Engineer: The surface this nanobody covers is a patch of strands, loops and a short helix on a heat-shock protein from Rhodospirillales.

The target sequence is: MAAGGDEDRDWQRLDKWLWCARVAKTRADCSRLVARGAVRLNRQPVDKPHAKLRPGDVMTLALGGPERGSVRVWRILALAGRRGPAPEARALYEDLTEPPPGAPPPAAP

The starting nanobody is: QVQLQESGGGSVQAGGSLKLSCAASGRTFIILVMGWFRQAPGQDREFVATITSTGLASYADSVKGRFTISRDNAKNTGYLQMNSLKPEDTAVYYCAAVSVGYGDPSFNRLYWGQGTQVTVSS

Co-folded model of the target and the binder:
Amino acid sequence: MAAGGDEDRDWQRLDKWLWCARVAKTRADCSRLVARGAVRLNRQPVDKPHAKLRPGDVMTLALGGPERGSVRVWRILALAGRRGPAPEARALYEDLTEPPPGAPPPAAP
Amino acid sequence: QVQLQESGGGSVQAGGSLKLSCAASGRTFIILVMGWFRQAPGQDREFVATITSTGLASYADSVKGRFTISRDNAKNTGYLQMNSLKPEDTAVYYCAAVSVGYGDPSFNRLYWGQGTQVTVSS
């Protein structure tokens, strides 16, 4: 099909998007994150790796263990065409959480 | 640092069309994502549309089928064609761009334009 595919949809599988966004190294790890309840979409818990993720969604993502654990709040800016380099992955979302302690400041103008 | 300049806003009657432009300038290597958000008085800023550097577009449900986002990478310019406009589309439209930081590819930055008013009268 010349037209169609992910570019024509308004949604993407949650596990694939997480993998493209480099939340985990493998698609299987991303699926496990979803299945164990690490993700909410628009405040609703999601446990199906194939759940639909749409632009404009707000994701709550619990990462790390108890000592280093953090909750990220991301607005989804774009669906992912591929798992690209880290800068491309970080551009798929707007990070609405507070910066973690010790994070380097943004580059000044 | 990237500067974003919006143009193309204005007033139109319901059912009309407008085309917004957002020109990026400054020291950038790559603009990874370009898009638009909008804000009506008394409301939070709302996602409208984005497009990646590879051309993958994403839209809010409220504008899907009526708005089309595109970009010209050679000109570092994004476009939002807005058709079948409704009074509820009235808002200040802000261009947004995510760029790799100059000299530091481990760091992205989200830039905003100053906004352009779109007013749709019934």

How do they meet?

Analyst: The binder's CDR2 and nearby framework lie against target loops around Pro55 and Leu77 to Ala80, while CDR1 and CDR3 meet the target helix at Pro87 to Ala91. Numbering is sequential along each chain, with no antibody scheme. Every structure and binding outcome here is computed, not measured. Each variant is built on and compared with the baseline, the best design so far.

Engineer: What happens with Val33Met in CDR1, plus Asn108Leu and Arg109Ser in CDR3?

Analyst: That variant scores far below the baseline. Originally, binder Val33 rests against target Ala91, binder Asn108 hydrogen-bonds to the backbone of target Pro87, and binder Arg109 has no stable partner. The variant cannot be placed reliably on the target, and no single substitution can be blamed.

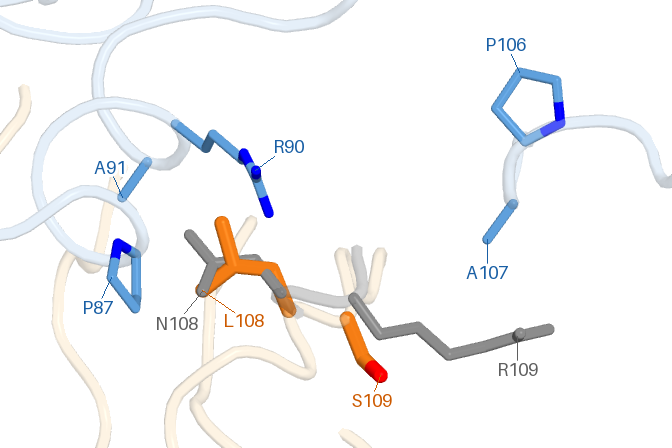
Asn108Leu and Arg109Ser, with old side chains gray, new ones orange, and target residues including Pro87, Arg90 and Ala91 blue. The close-ups each come from a single predicted structure, whose polar contacts are dashed; the discussion ignores those that don't recur across predictions.

Engineer: And Leu32Ile in CDR1?

Analyst: It scores level with the baseline, so leucine stays. Both isomers lie against target Pro87, Glu88 and Ala91, which suggests that this face of the helix accepts either branching pattern.

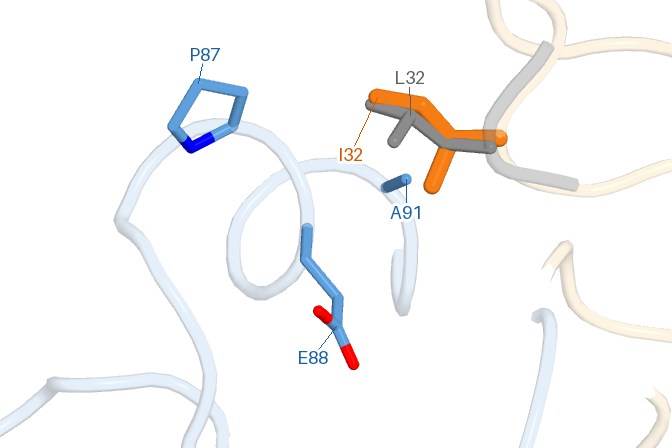
Leu32Ile beside target Pro87, Glu88 and Ala91.

Engineer: How about Val33Leu, Ala57Leu and Leu110Glu, one in each CDR?

Analyst: Together they score far below the baseline, with no dependable binding arrangement. Binder Val33 normally meets target Ala91, binder Ala57 has no lasting contact, and binder Leu110 leans on target Glu94. Putting one glutamate beside another could cause repulsion, though that substitution is not isolated.

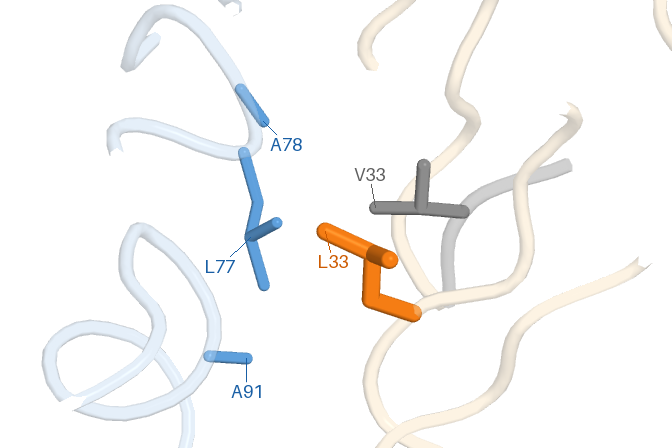
Val33Leu with target Leu77, Ala78 and Ala91.

Engineer: What does Thr50Ile do in CDR2?

Analyst: It scores far below the baseline. The binder's threonine both nestles against target Leu77 and hydrogen-bonds to its backbone. Isoleucine replaces the hydroxyl with a larger nonpolar group, and the predicted docking becomes uncertain. The lost bond is a likely cause, perhaps along with crowding.

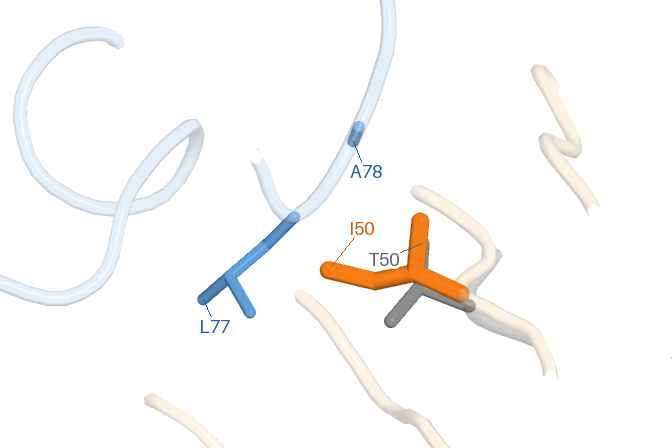
Thr50Ile laid onto the earlier design's pose, with target Leu77 and Ala78.

Engineer: And Thr52Phe, in the same loop?

Analyst: This scores far below the baseline. Binder Thr52 only grazes target Ala78 and Leu79, yet with phenylalanine there is no convincing placement. The space beside that target loop may be too tight for an aromatic ring.

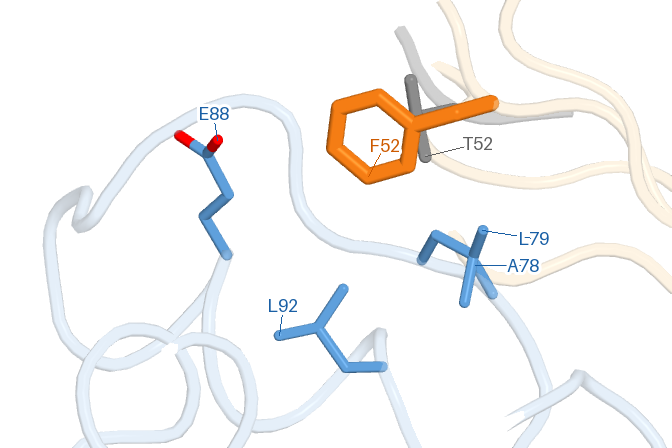
Thr52Phe with target Ala78, Leu79, Glu88 and Leu92.

Engineer: What about Ser58Met in CDR2, with Phe107Gln and Leu110Met in CDR3?

Analyst: The trio scores far below the baseline. Beforehand, binder Ser58 sits against target Pro55, binder Phe107 brushes target Arg90, and binder Leu110 meets target Glu94. The new complex is too uncertain to show which change matters.

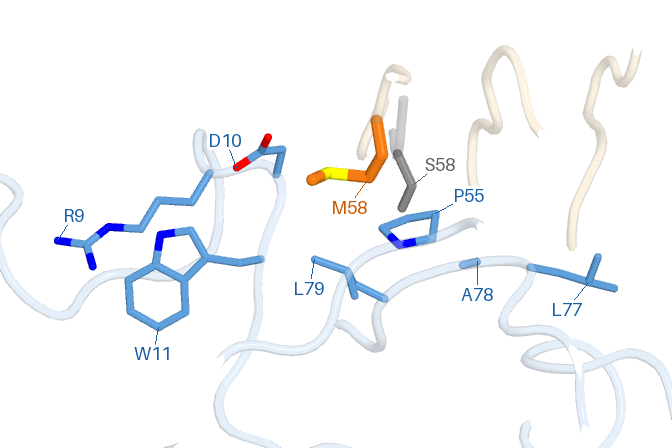
Ser58Met amid target residues including Asp10, Pro55 and Leu77.

Engineer: How does Ser58Asn fare alone?

Analyst: It scores below the baseline. Serine fits against target Pro55, whereas asparagine leaves the binder without a reliable position. Both are polar, so the added size is a plausible problem.

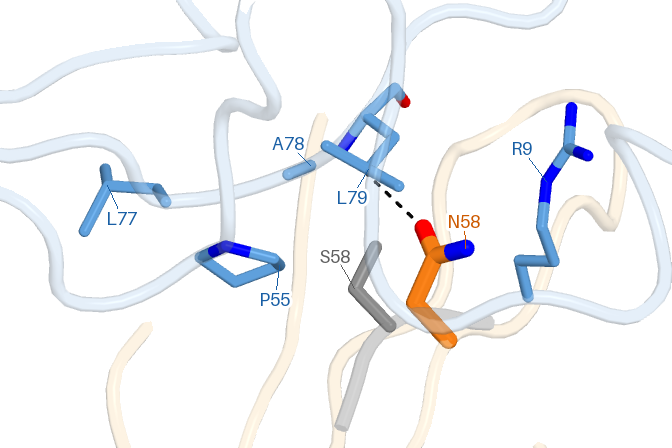
Ser58Asn with target Arg9, Pro55 and Leu77 to Leu79.

Engineer: And Thr50Ala and Thr52Gln in CDR2, with Asn108Val in CDR3?

Analyst: That combination scores far below the baseline, which remains the starting design. It removes the side chains that hydrogen-bond to the target backbone at Leu77 and Pro87, and lengthens the one skimming target Ala78 and Leu79. No trustworthy arrangement emerges, and any of these changes could contribute.

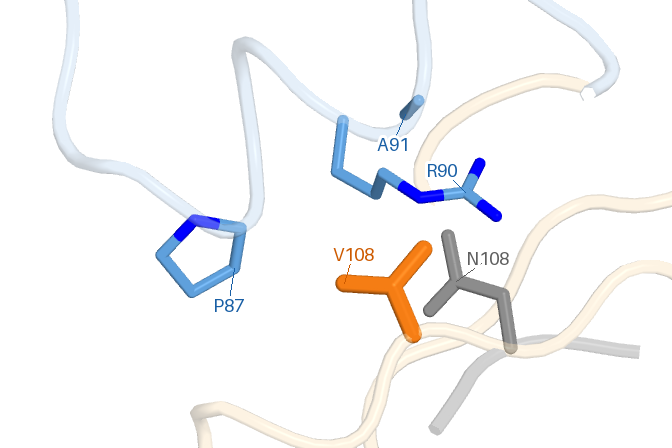
Asn108Val with target Pro87, Arg90 and Ala91.

Engineer: What comes of Thr54Asp in CDR2?

Analyst: It scores above the baseline and is carried forward. Neither threonine nor the negatively charged aspartate makes a consistent contact with the target. The binder shifts its modelled position, but the contacts do not explain the gain.

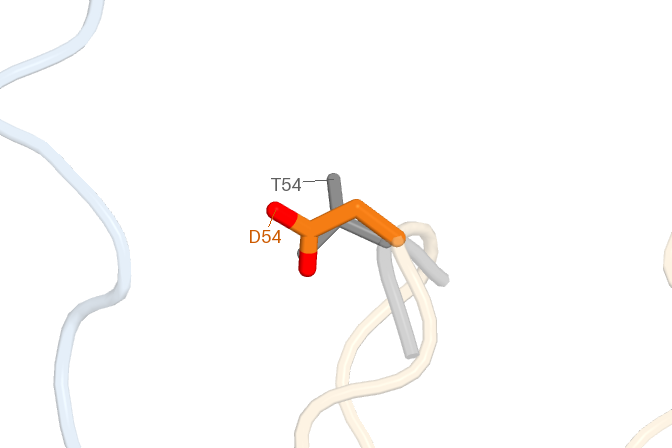
Thr54Asp, with no target residue close enough to draw.

Engineer: And Val100Ile in CDR3?

Analyst: It scores about the same as the baseline and is not kept. Valine has no stable partner, while the longer isoleucine reaches target Pro87. An added nonpolar contact does not necessarily improve predicted binding.

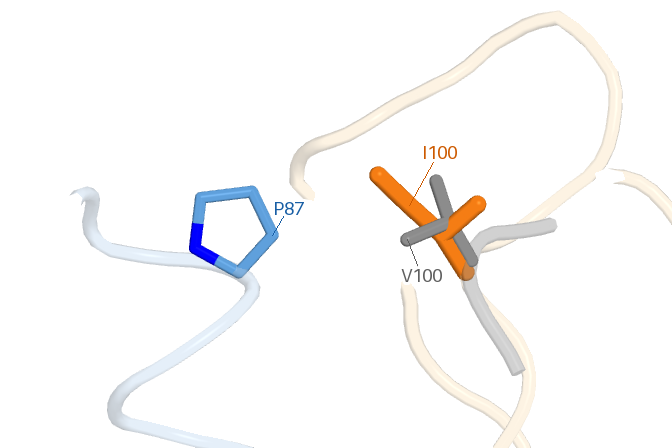
Val100Ile beside target Pro87.

Engineer: What about Ala57Ile in CDR2?

Analyst: This variant scores above the baseline and replaces it. Alanine brushes target Arg9, and isoleucine brushes target Asp10 instead. Binder Asp54 also comes near target Glu88, a pairing of like charges that would ordinarily be unfavorable. Neither change clearly accounts for the improvement.

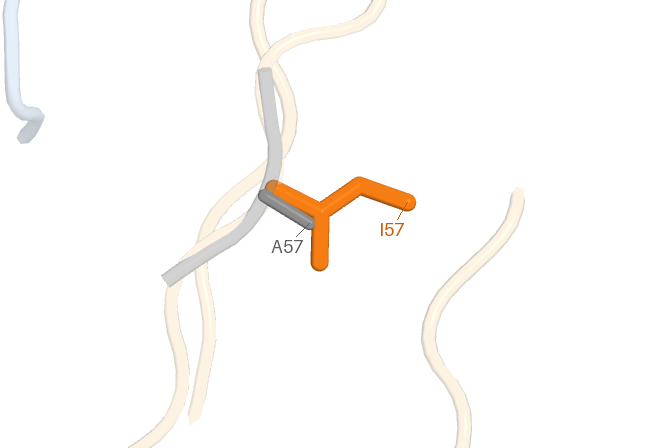
Ala57Ile, with no target residue near enough to be shown.

Engineer: What does Val33Met do by itself in CDR1?

Analyst: It scores below the baseline. The binder's valine now rests on target Ala78 and Ala91, and methionine trades both for target Leu77. A compact, branched side chain seems better suited to bridging those small residues of the loop and helix.

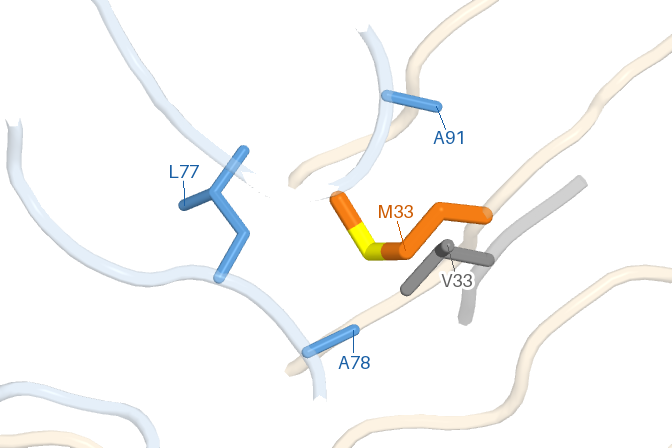
Val33Met with target Leu77, Ala78 and Ala91.

Engineer: And Leu56Ile in CDR2?

Analyst: The variant scores on a par with the baseline, so leucine remains. Leucine covers target Leu79 and Ala80, while isoleucine covers target Leu79 and Gly81. Keeping the hydrophobic contact with the target's leucine may make them equivalent.

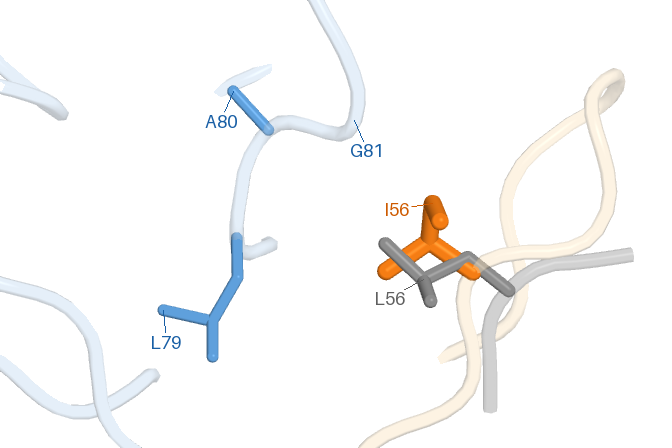
Leu56Ile beside target Leu79, Ala80 and Gly81.

Engineer: Suppose Leu56Ile comes with Ser58Tyr and Tyr59Phe, all in CDR2?

Analyst: Then it scores far below the baseline, with no credible placement. In the baseline, binder Leu56 lies along the target loop, binder Ser58 meets target Pro55, and binder Tyr59 hydrogen-bonds through its backbone to target Asp10. Phenylalanine could keep that bond and Leu56Ile alone is neutral, so the bulky tyrosine at binder position 58 is the main suspect, though unproven.

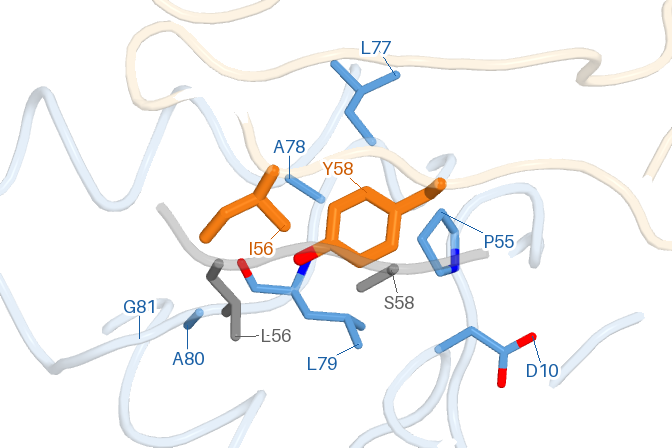
Ser58Tyr and Leu56Ile with target Asp10, Pro55 and Leu77 to Gly81.

Engineer: How do Thr52Leu, Ile57Thr and Tyr59Met fare in that loop?

Analyst: They score far below the baseline. Binder Leu52 grazes target Leu92 as well as Ala78 and Leu79, binder Thr57 loses the light touch on target Asp10, and binder Met59 only brushes that aspartate, without the backbone bond. The binder shifts, and its Ser58 gains a hydrogen bond to the backbone of target Leu79, but its Val33 leaves target Ala78 and its Leu56 leaves target Leu79. The losses seem to outweigh the new bond, though their cause is not isolated.

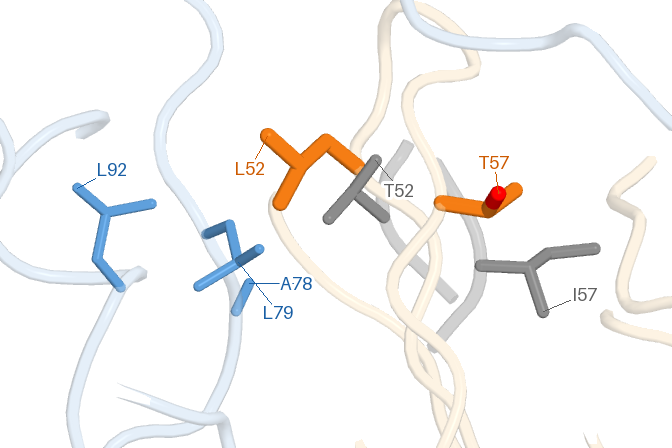
Thr52Leu and Ile57Thr with target Ala78, Leu79 and Leu92.

Engineer: And Val100Gln in CDR3?

Analyst: It scores even with the baseline and is set aside. Valine makes no lasting contact and glutamine just reaches target Pro87, as might be expected at a tolerant edge of the interface.

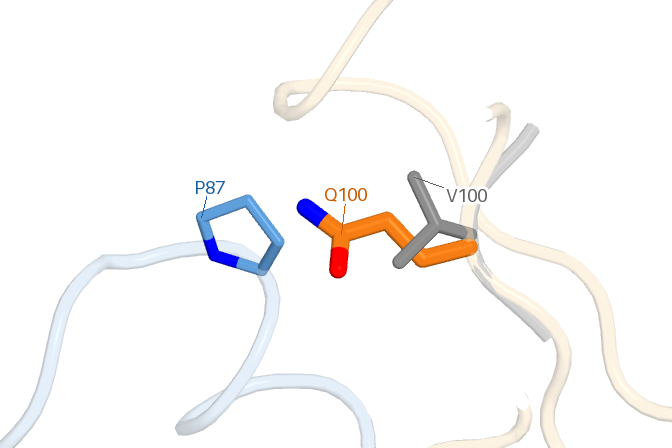
Val100Gln beside target Pro87.

Engineer: What about Thr28Asn, Leu56Ile and Asn108Val, one in each CDR?

Analyst: The set scores above the baseline, and all three are kept. Binder position 28 has no stable contact either way, and binder Ile56 again keeps target Leu79 while exchanging Ala80 for Gly81. Binder Val108 gives up asparagine's hydrogen bond to target Pro87, but still lies against that proline and adds target Arg90. With Leu56Ile neutral alone, this broader packing is a plausible explanation, but Thr28Asn or the combination could also be responsible.

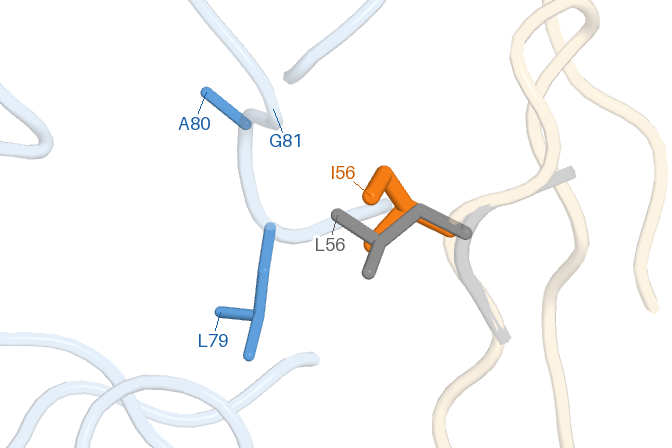
Leu56Ile with target Leu79, Ala80 and Gly81.

Engineer: And Ser53Leu and Gly55Glu in CDR2, with Val100Gln in CDR3?

Analyst: That variant scores much like the baseline and is not adopted. Binder positions 53 and 55 have no consistent partner before or after. Binder Val100 by now rests on target Pro87, as does the glutamine. Binder Lys64 gains a hydrogen bond to the backbone of target Asp8, without evident benefit.

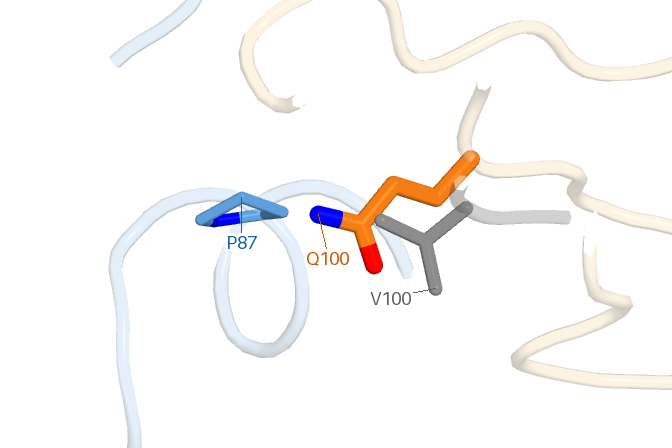
Val100Gln with target Pro87.

Engineer: Which design is best overall?

Analyst: The one carrying Thr28Asn, Thr54Asp, Leu56Ile, Ala57Ile and Asn108Val. It scores far above the start, and its interface is predicted with confidence.

Its sequence is: QVQLQESGGGSVQAGGSLKLSCAASGRNFIILVMGWFRQAPGQDREFVATITSDGIISYADSVKGRFTISRDNAKNTGYLQMNSLKPEDTAVYYCAAVSVGYGDPSFVRLYWGQGTQVTVSS

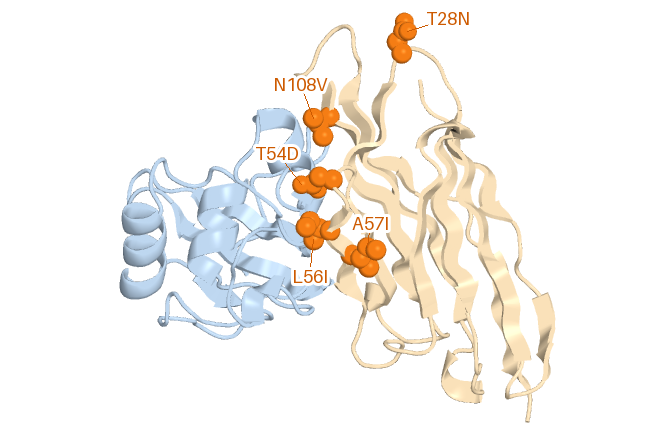
The whole final complex, with the target pale blue, the binder pale orange, and side chains that differ from the start as orange spheres.

Engineer: So what does this target want from a binder?

Analyst: Along the target loops, the predictions favor small polar side chains in CDR2: threonine at binder position 50 to bond with the backbone of target Leu77, threonine at 52, and serine at 58 against target Pro55. Nonpolar contacts surround these, with leucine or isoleucine at binder position 56 on target Leu79, framework Phe37 on target Arg75 and Leu77, and framework Phe47 on target Pro55 and Gly56. Target Asp10 takes a backbone hydrogen bond from binder Tyr59 and a salt bridge from binder Lys64.

At the target helix, they favor a largely nonpolar surface of binder Leu32, Val33, Val98, Pro105 and Val108, with binder Leu110 on nearby target Glu94, although several of these are never varied alone. Binder position 32 also accepts isoleucine, and 100 accepts isoleucine or glutamine. Binder Asp54 and Ile57 are favored for reasons the contacts leave open.

The predictions argue against swapping the hydroxyl at binder position 50 for hydrocarbon, enlarging 52 or 58, or lengthening 33. They favor preserving the close fit at those positions, since an extra contact elsewhere does not reliably improve predicted binding.